The target is Mini-ribonuclease 3 from Bacillota.

Target sequence: MKSYIIDRDDVRMLSPLVLAFVGDAVYHLFIRTYLVSRHREPVNMLHNRATDYVKAAAQSDTIHSIYQILTEEEMGIVKRGRNAKSGTVPKHADVGEYRYATGFEALLGYLFLTKRHERLLQILKASIAHKVND

Starting binder sequence: SKEEKEEAKKYLEALQEEGESILRKMAEEIIEEYADDDEDKERARKYRDELINAWKDIIKKLIEELD

The two are predicted to dock like this:
Amino acid sequence: MKSYIIDRDDVRMLSPLVLAFVGDAVYHLFIRTYLVSRHREPVNMLHNRATDYVKAAAQSDTIHSIYQILTEEEMGIVKRGRNAKSGTVPKHADVGEYRYATGFEALLGYLFLTKRHERLLQILKASIAHKVND
Amino acid sequence: SKEEKEEAKKYLEALQEEGESILRKMAEEIIEEYADDDEDKERARKYRDELINAWKDIIKKLIEELD
Repeated sequence: MKSYIIDRDDVRMLSPLVLAFVGDAVYHLFIRTYLVSRHREPVNMLHNRATDYVKAAAQSDTIHSIYQILTEEEMGIVKRGRNAKSGTVPKHADVGEYRYATGFEALLGYLFLTKRHERLLQILKASIAHKVND
Repeated sequence: SKEEKEEAKKYLEALQEEGESILRKMAEEIIEEYADDDEDKERARKYRDELINAWKDIIKKLIEELD
């Protein structure tokens, strides 16, 4: 039976908002895994810590801090996500922060769907390091 | 559009079939790097399993919503 291997070029043709949707889920899982590895706190306290990483403002700060390590291909995906026209922006969100957060999540979704897990891990570790040193 | 939904569903189904093993491998690397001792690692693995189950449920729901 044929493998369901996702072609790199096919993933690039996906809507950046679809990529961001996948990346959001990946990032939430990854951040919570990191936090539970570092902290013995009850789950409700881990949820509070996770918000400091996953909220749009934090994701915007993260993508700005790691821009220099991105390849041209990766930068292109971030720009597509940042420039994607969203049907809804949360009423209390800074539009610029929300757009950059979408760009960051689109990059994560892209790397995940193209099975670049080593690179994805590098980006996620850099994101954690930025926040820890902040 | 309907074409965009069908394309998204194709990738979500591939994700459903292959994504768990990738997520487990990546989560294990994070646990090994950031947890201090074997007790913390075992606790983190239990929580990781809960997170992966939740992720699988989210992907399943998304596929159903695109139908």

Every structure here is computed, and every effect comes from comparing predicted interfaces, with nothing measured in an experiment.

The first candidate, E17S/L51Y, leaves predicted affinity about the same. In the binder's first helix, Glu17 rests against target Tyr4, a contact the shorter serine gives up. In the second helix, tyrosine at 51 keeps the leucine's contacts with target Leu29 and Arg32 and reaches His28 as well. Binder Tyr11 also loses a hydrogen bond to the backbone of target Asp10. The gains and losses may offset each other or may all be minor, and the starting design remains the running best.

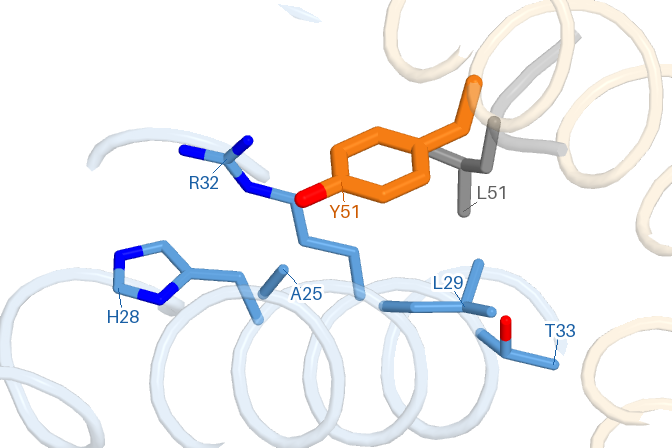
L51Y is shown near target His28, Leu29 and Arg32, with the old side chain in gray, the new one in orange and target residues in blue. Here and below, any dashes link polar atoms that lie close in one sampled model; the text counts only contacts that most of the models share.

I31P is predicted to impair binding. Binder Ile31, late in the first helix, lies against target Thr33, and with proline there the complex can no longer be placed reliably. Proline removes the branched hydrophobic side chain and lacks the amide hydrogen that a helix needs, so either packing or backbone geometry could be responsible.

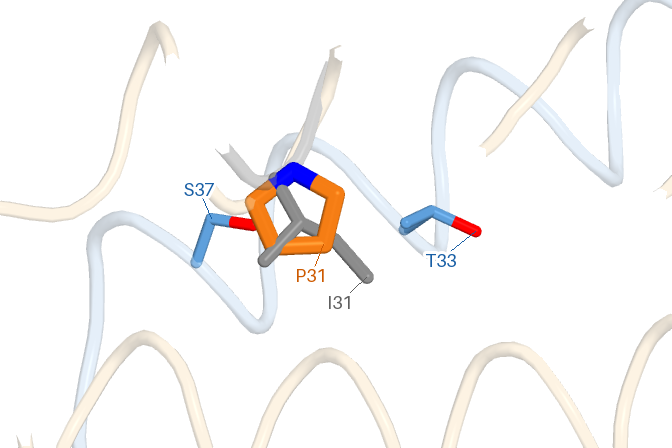
I31P is shown with target Thr33 and Ser37.

A35P is also a poorer predicted binder. Ala35 sits in the loop between the binder's helices and touches target Ser37. The proline variant has no dependable docked structure, but a plausible reading is that its rigid ring suits this turn less well than alanine does.

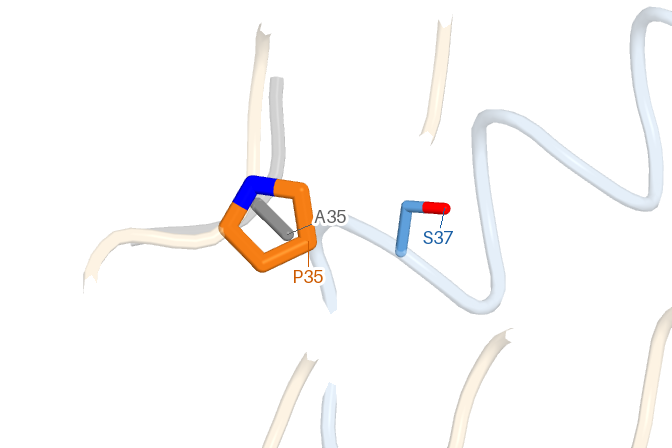
A35P is shown beside target Ser37.

With Y47L/L62Q, predicted affinity is lower. Both positions are in the binder's second helix, where Tyr47 lies across target Arg32 and Val36, and Leu62 meets target Phe21. The pair removes an aromatic ring from one site and brings a polar amide to the other. The resulting binding mode is uncertain, and neither substitution can be blamed individually.

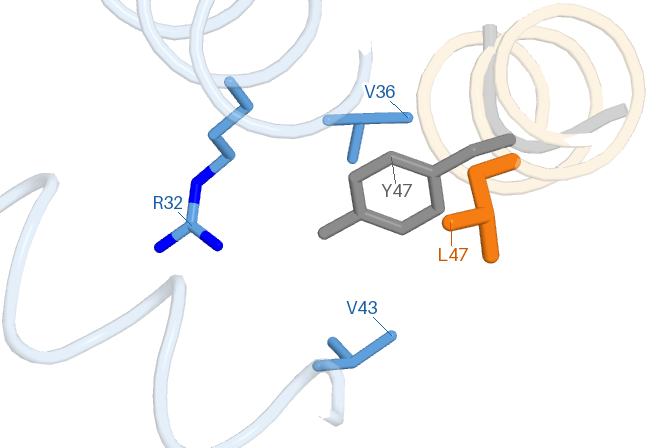
Y47L is shown with target Arg32, Val36 and Val43.

E7R/K10R makes no appreciable difference to predicted binding. Near the start of the binder, Glu7 contacts target Leu14, while Lys10 has no consistent partner. Arg7 only grazes target Asp10 and Met13, and Arg10 only grazes Asp10. The charges suit the aspartate, but neither arginine forms a stable pair with it, and the substitutions are not kept.

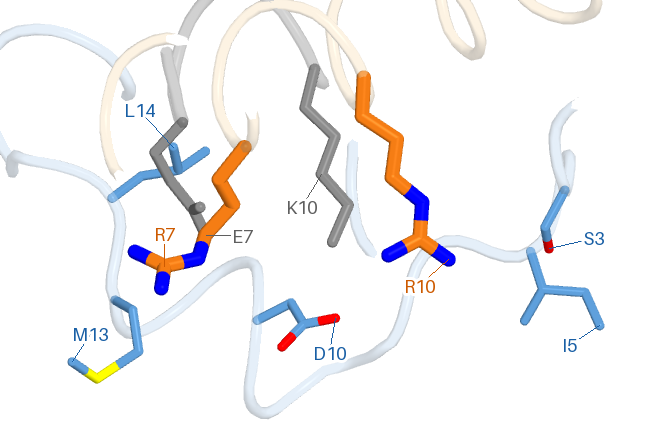
E7R and K10R are shown near target Asp10, Met13 and Leu14.

D37S is likewise neutral in the prediction. Asp37, in the binder's loop, forms a salt bridge with target Arg40, which serine hardly reaches. Binder Glu39 and Asp40 pair with the same arginine, which may be why this one bridge is dispensable.

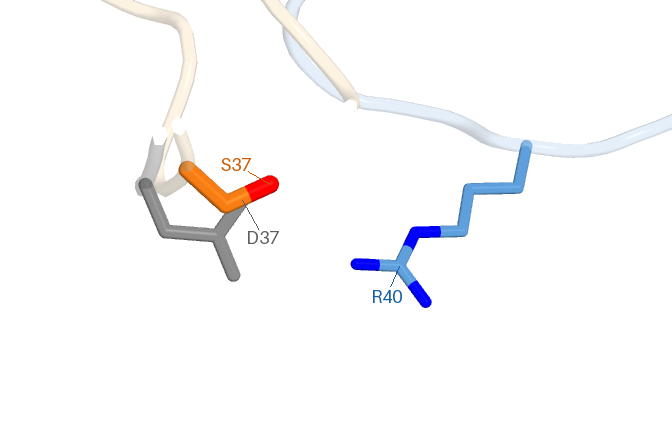
D37S is shown next to target Arg40.

Predicted affinity holds steady with L51M. Methionine preserves the contacts with target Leu29 and Arg32 and adds Thr33. Elsewhere, binder Glu18 settles against target Ser3 and Tyr4, while binder Tyr11 again loses its hydrogen bond to the Asp10 backbone. Position 51 seems to accept several large, mostly nonpolar side chains without rewarding their extra reach.

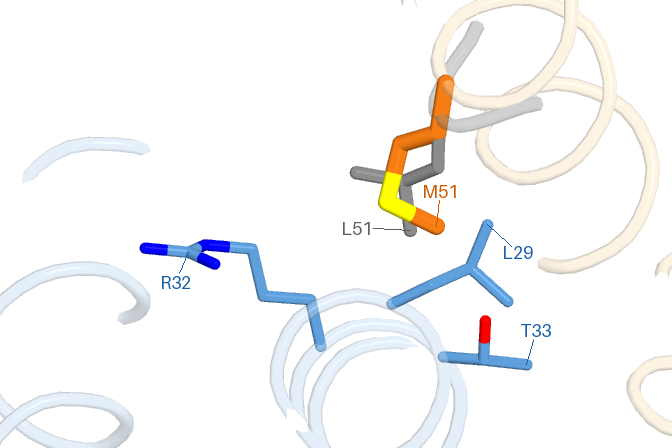
L51M is shown with target Leu29, Arg32 and Thr33.

E17K/M26L is predicted to bind about as well as the running best, still the starting design. Lys17 keeps the contact with target Tyr4 and adds a hydrogen bond to it, and binder Glu18 joins in against that ring. Leucine at 26, however, retains only Leu120 of the methionine's target partners Phe30, His117 and Leu120, and binder Ile30 loses touch with target Lys125. A gain at one site could be masking a loss at the other.

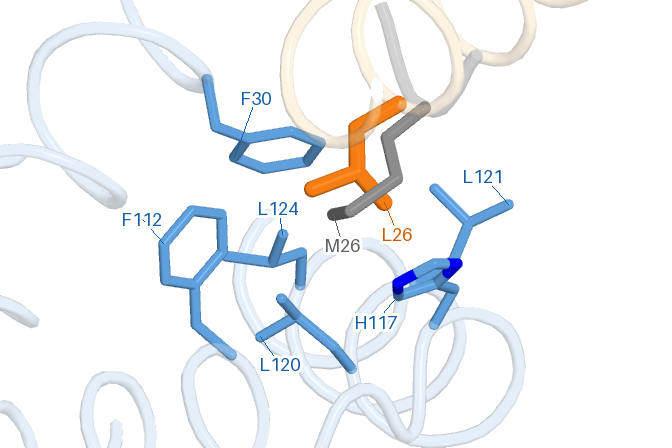
M26L is shown among target Phe30, His117 and Leu120.

L15Q/I31A is expected to reduce affinity. Binder Leu15 nestles against target Phe112 and Leu113, and Ile31 covers target Thr33. The first becomes polar and the second shrinks to a methyl group, leaving no trustworthy model of the complex. Lost hydrophobic contact is the likely cause, though the share of each site is unknown.

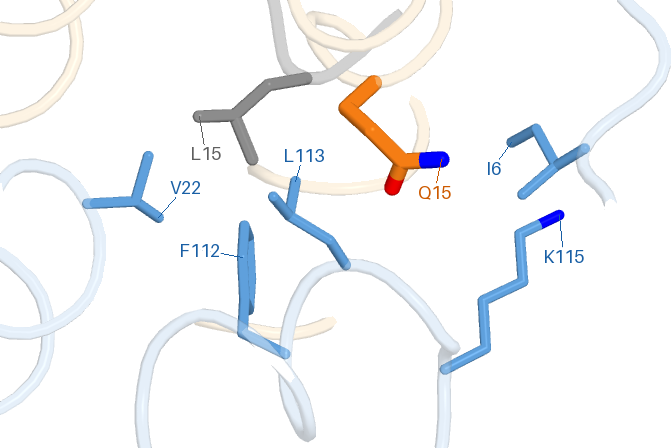
L15Q is shown with target Phe112 and Leu113.

D40L is predicted to boost binding. Early in the binder's second helix, Asp40 forms a salt bridge with target Arg40, whereas leucine lies against that arginine. The gain comes even though binder Arg43 loses a hydrogen bond to the backbone of target Val36. Arginine has a long aliphatic stem, and with other binder acids nearby to meet its charge, nonpolar contact is probably worth more than another carboxylate. This candidate becomes the running best.

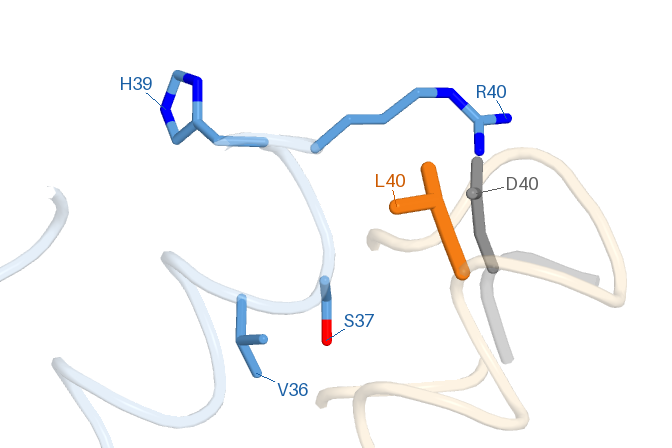
D40L is shown with target Val36, Ser37 and Arg40.

Adding E4L/R43F gives a poorer predicted binder. Position 4 has no lasting target contact in either form. Binder Arg43, by contrast, lies against target Val36 and Arg40 and hydrogen bonds to the backbone of His39, Arg40 and Glu41. Phenylalanine cannot donate those bonds and keeps only the Val36 contact. Binder Leu23 and Met26 also lose target Phe30, and Met26 loses His117. The arginine's removal is the likelier cause, although it is not tested alone.

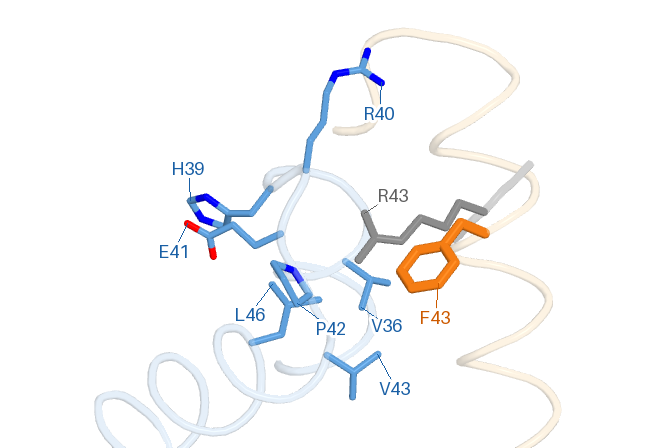
R43F is shown with target Val36, His39, Arg40 and Glu41.

I31E is predicted to diminish binding sharply. A carboxylate replaces the hydrophobic side chain that covers target Thr33, and no convincing docked arrangement emerges. Glutamate is generally comfortable in a helix, so the problem is more likely its charge or its shape. Together with the proline and alanine variants, this suggests that position 31 needs nonpolar bulk.

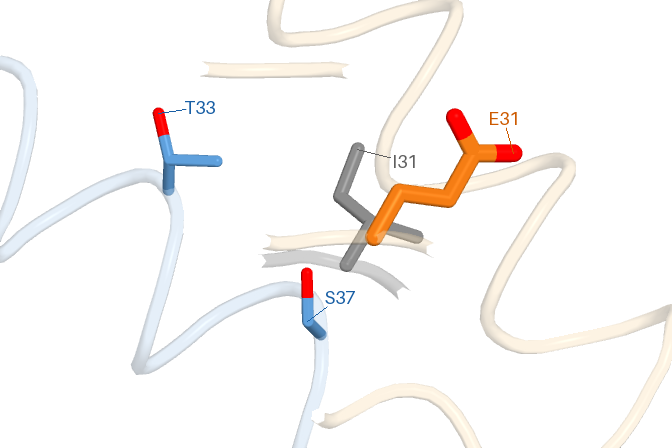
I31E is shown with target Thr33 and Ser37.

E7R/Y11V is expected to enhance affinity. In the running best, binder Glu7 merely brushes target Asp10 and Leu14, whereas Arg7 now forms a salt bridge with Asp10 and lies against it and Met13. Valine at 11 trades the tyrosine's contacts with target Ile6, Val11 and Leu14 for one with Asp10, and binder Trp55 gains target Ala25. Since E7R made no such bridge alongside K10R, the smaller residue at 11 may let the arginine approach, but the two effects are not separated. Both substitutions join D40L in the running best.

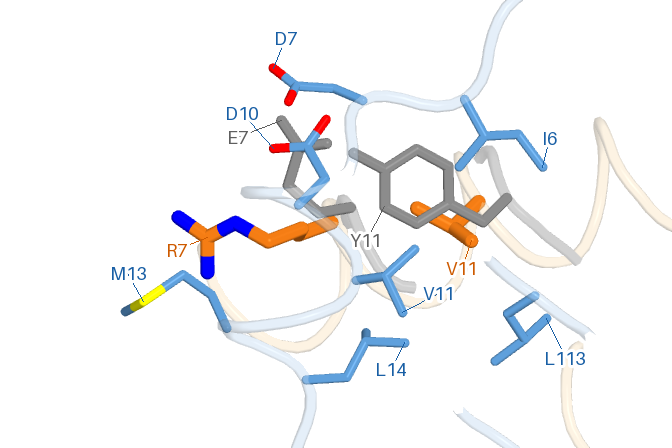
Y11V and E7R are shown with target Ile6, Asp10, Met13 and Leu14.

Predicted affinity is lower for V11A/D37E. Alanine at binder position 11 touches target Ile6 in place of Asp10. Glu37 preserves the salt bridge to target Arg40, but binder Arg43 loses its hydrogen bond to that residue's backbone. Alanine may be too small, or the longer acid may disturb the arrangement around Arg40; the contacts do not settle which.

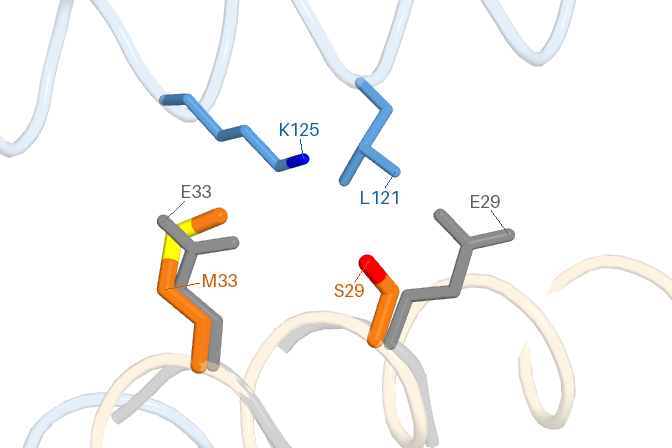
E29S and E33M are shown with target Leu121 and Lys125.



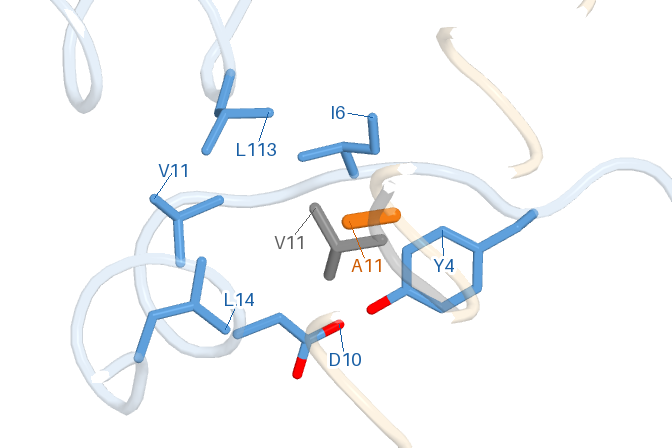
V11A is shown with target Ile6, Asp10 and Leu14.

I22H/R43A is a much poorer predicted binder. Binder Ile22 contacts target His117, while the more polar histidine meets Lys115 instead. Alanine at 43 loses all of the arginine's hydrogen bonds to the target backbone and scarcely reaches Val36. The binder shifts on the target, and its Val11, Leu23 and Tyr34 lose target Asp10, Phe30 and Ile128, respectively. Both candidates lacking Arg43 fare worse, consistent with an anchoring role, though His22 may contribute here.

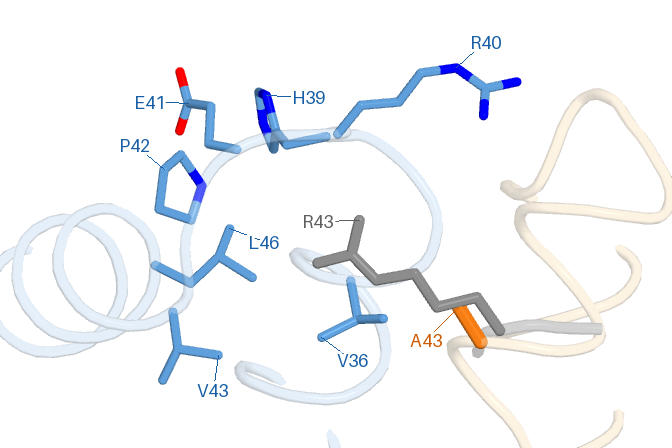
R43A is shown with target Val36, His39, Arg40 and Glu41.

D36E/L62A is predicted to improve binding. In the binder's loop, Glu36 keeps the aspartate's salt bridge with target Arg38, and Ala62 still touches target Phe21. The changes appear elsewhere: binder Arg7, Ala8 and Leu15 gain target Leu14, Val18 and Val22, respectively, while binder Arg7 and Val11 no longer lie against Asp10 and Ile58 leaves Ala25. The smaller residue at 62 may let the helices settle onto a more hydrophobic surface, but neither substitution is isolated. Both are kept.

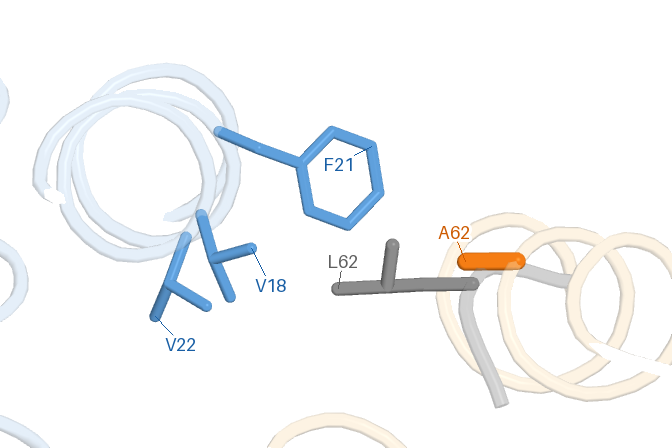
L62A is shown with target Val18, Phe21 and Val22.

The best design overall is this last candidate, which carries E7R/Y11V/D36E/D40L/L62A. It has a confidently modelled interface and is a far better predicted binder than the starting design.

Final sequence: SKEEKERAKKVLEALQEEGESILRKMAEEIIEEYAEDDELKERARKYRDELINAWKDIIKKAIEELD

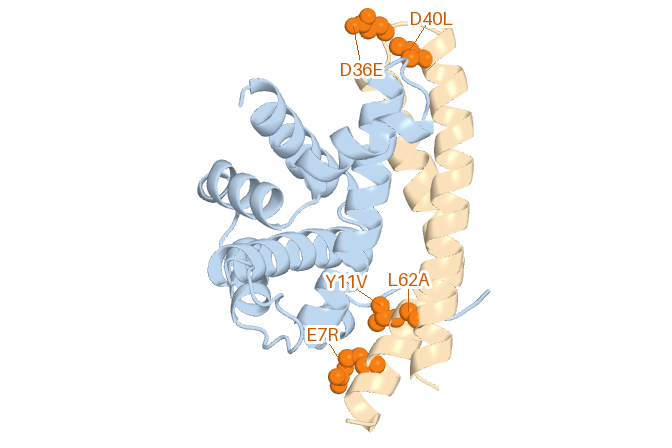
The final complex is shown with the target in pale blue, the binder in pale orange and the side chains that differ from the start as orange spheres.

Against this target, the predictions favor a hydrophobic helical face, with binder Leu15, Ile22, Leu23, Met26 and Ile30 covering the surface around target Phe30, Phe112 and Leu121, and Ile31 over Thr33. On the second helix they favor keeping Tyr47 against target Val36, with a large, mostly nonpolar residue at 51. Around target Arg40, they favor leucine at binder position 40 and an arginine at 43 that can hydrogen bond to the target backbone. Acids at binder positions 33 and 36 meet target Lys125 and Arg38, while the one at 37 appears optional. Arg7 with Val11, and Glu36 with Ala62, are supported only as pairs. The changes to avoid are proline at 31 or 35, loss of Arg43, and small or polar replacements along the hydrophobic face, above all an acid at 31.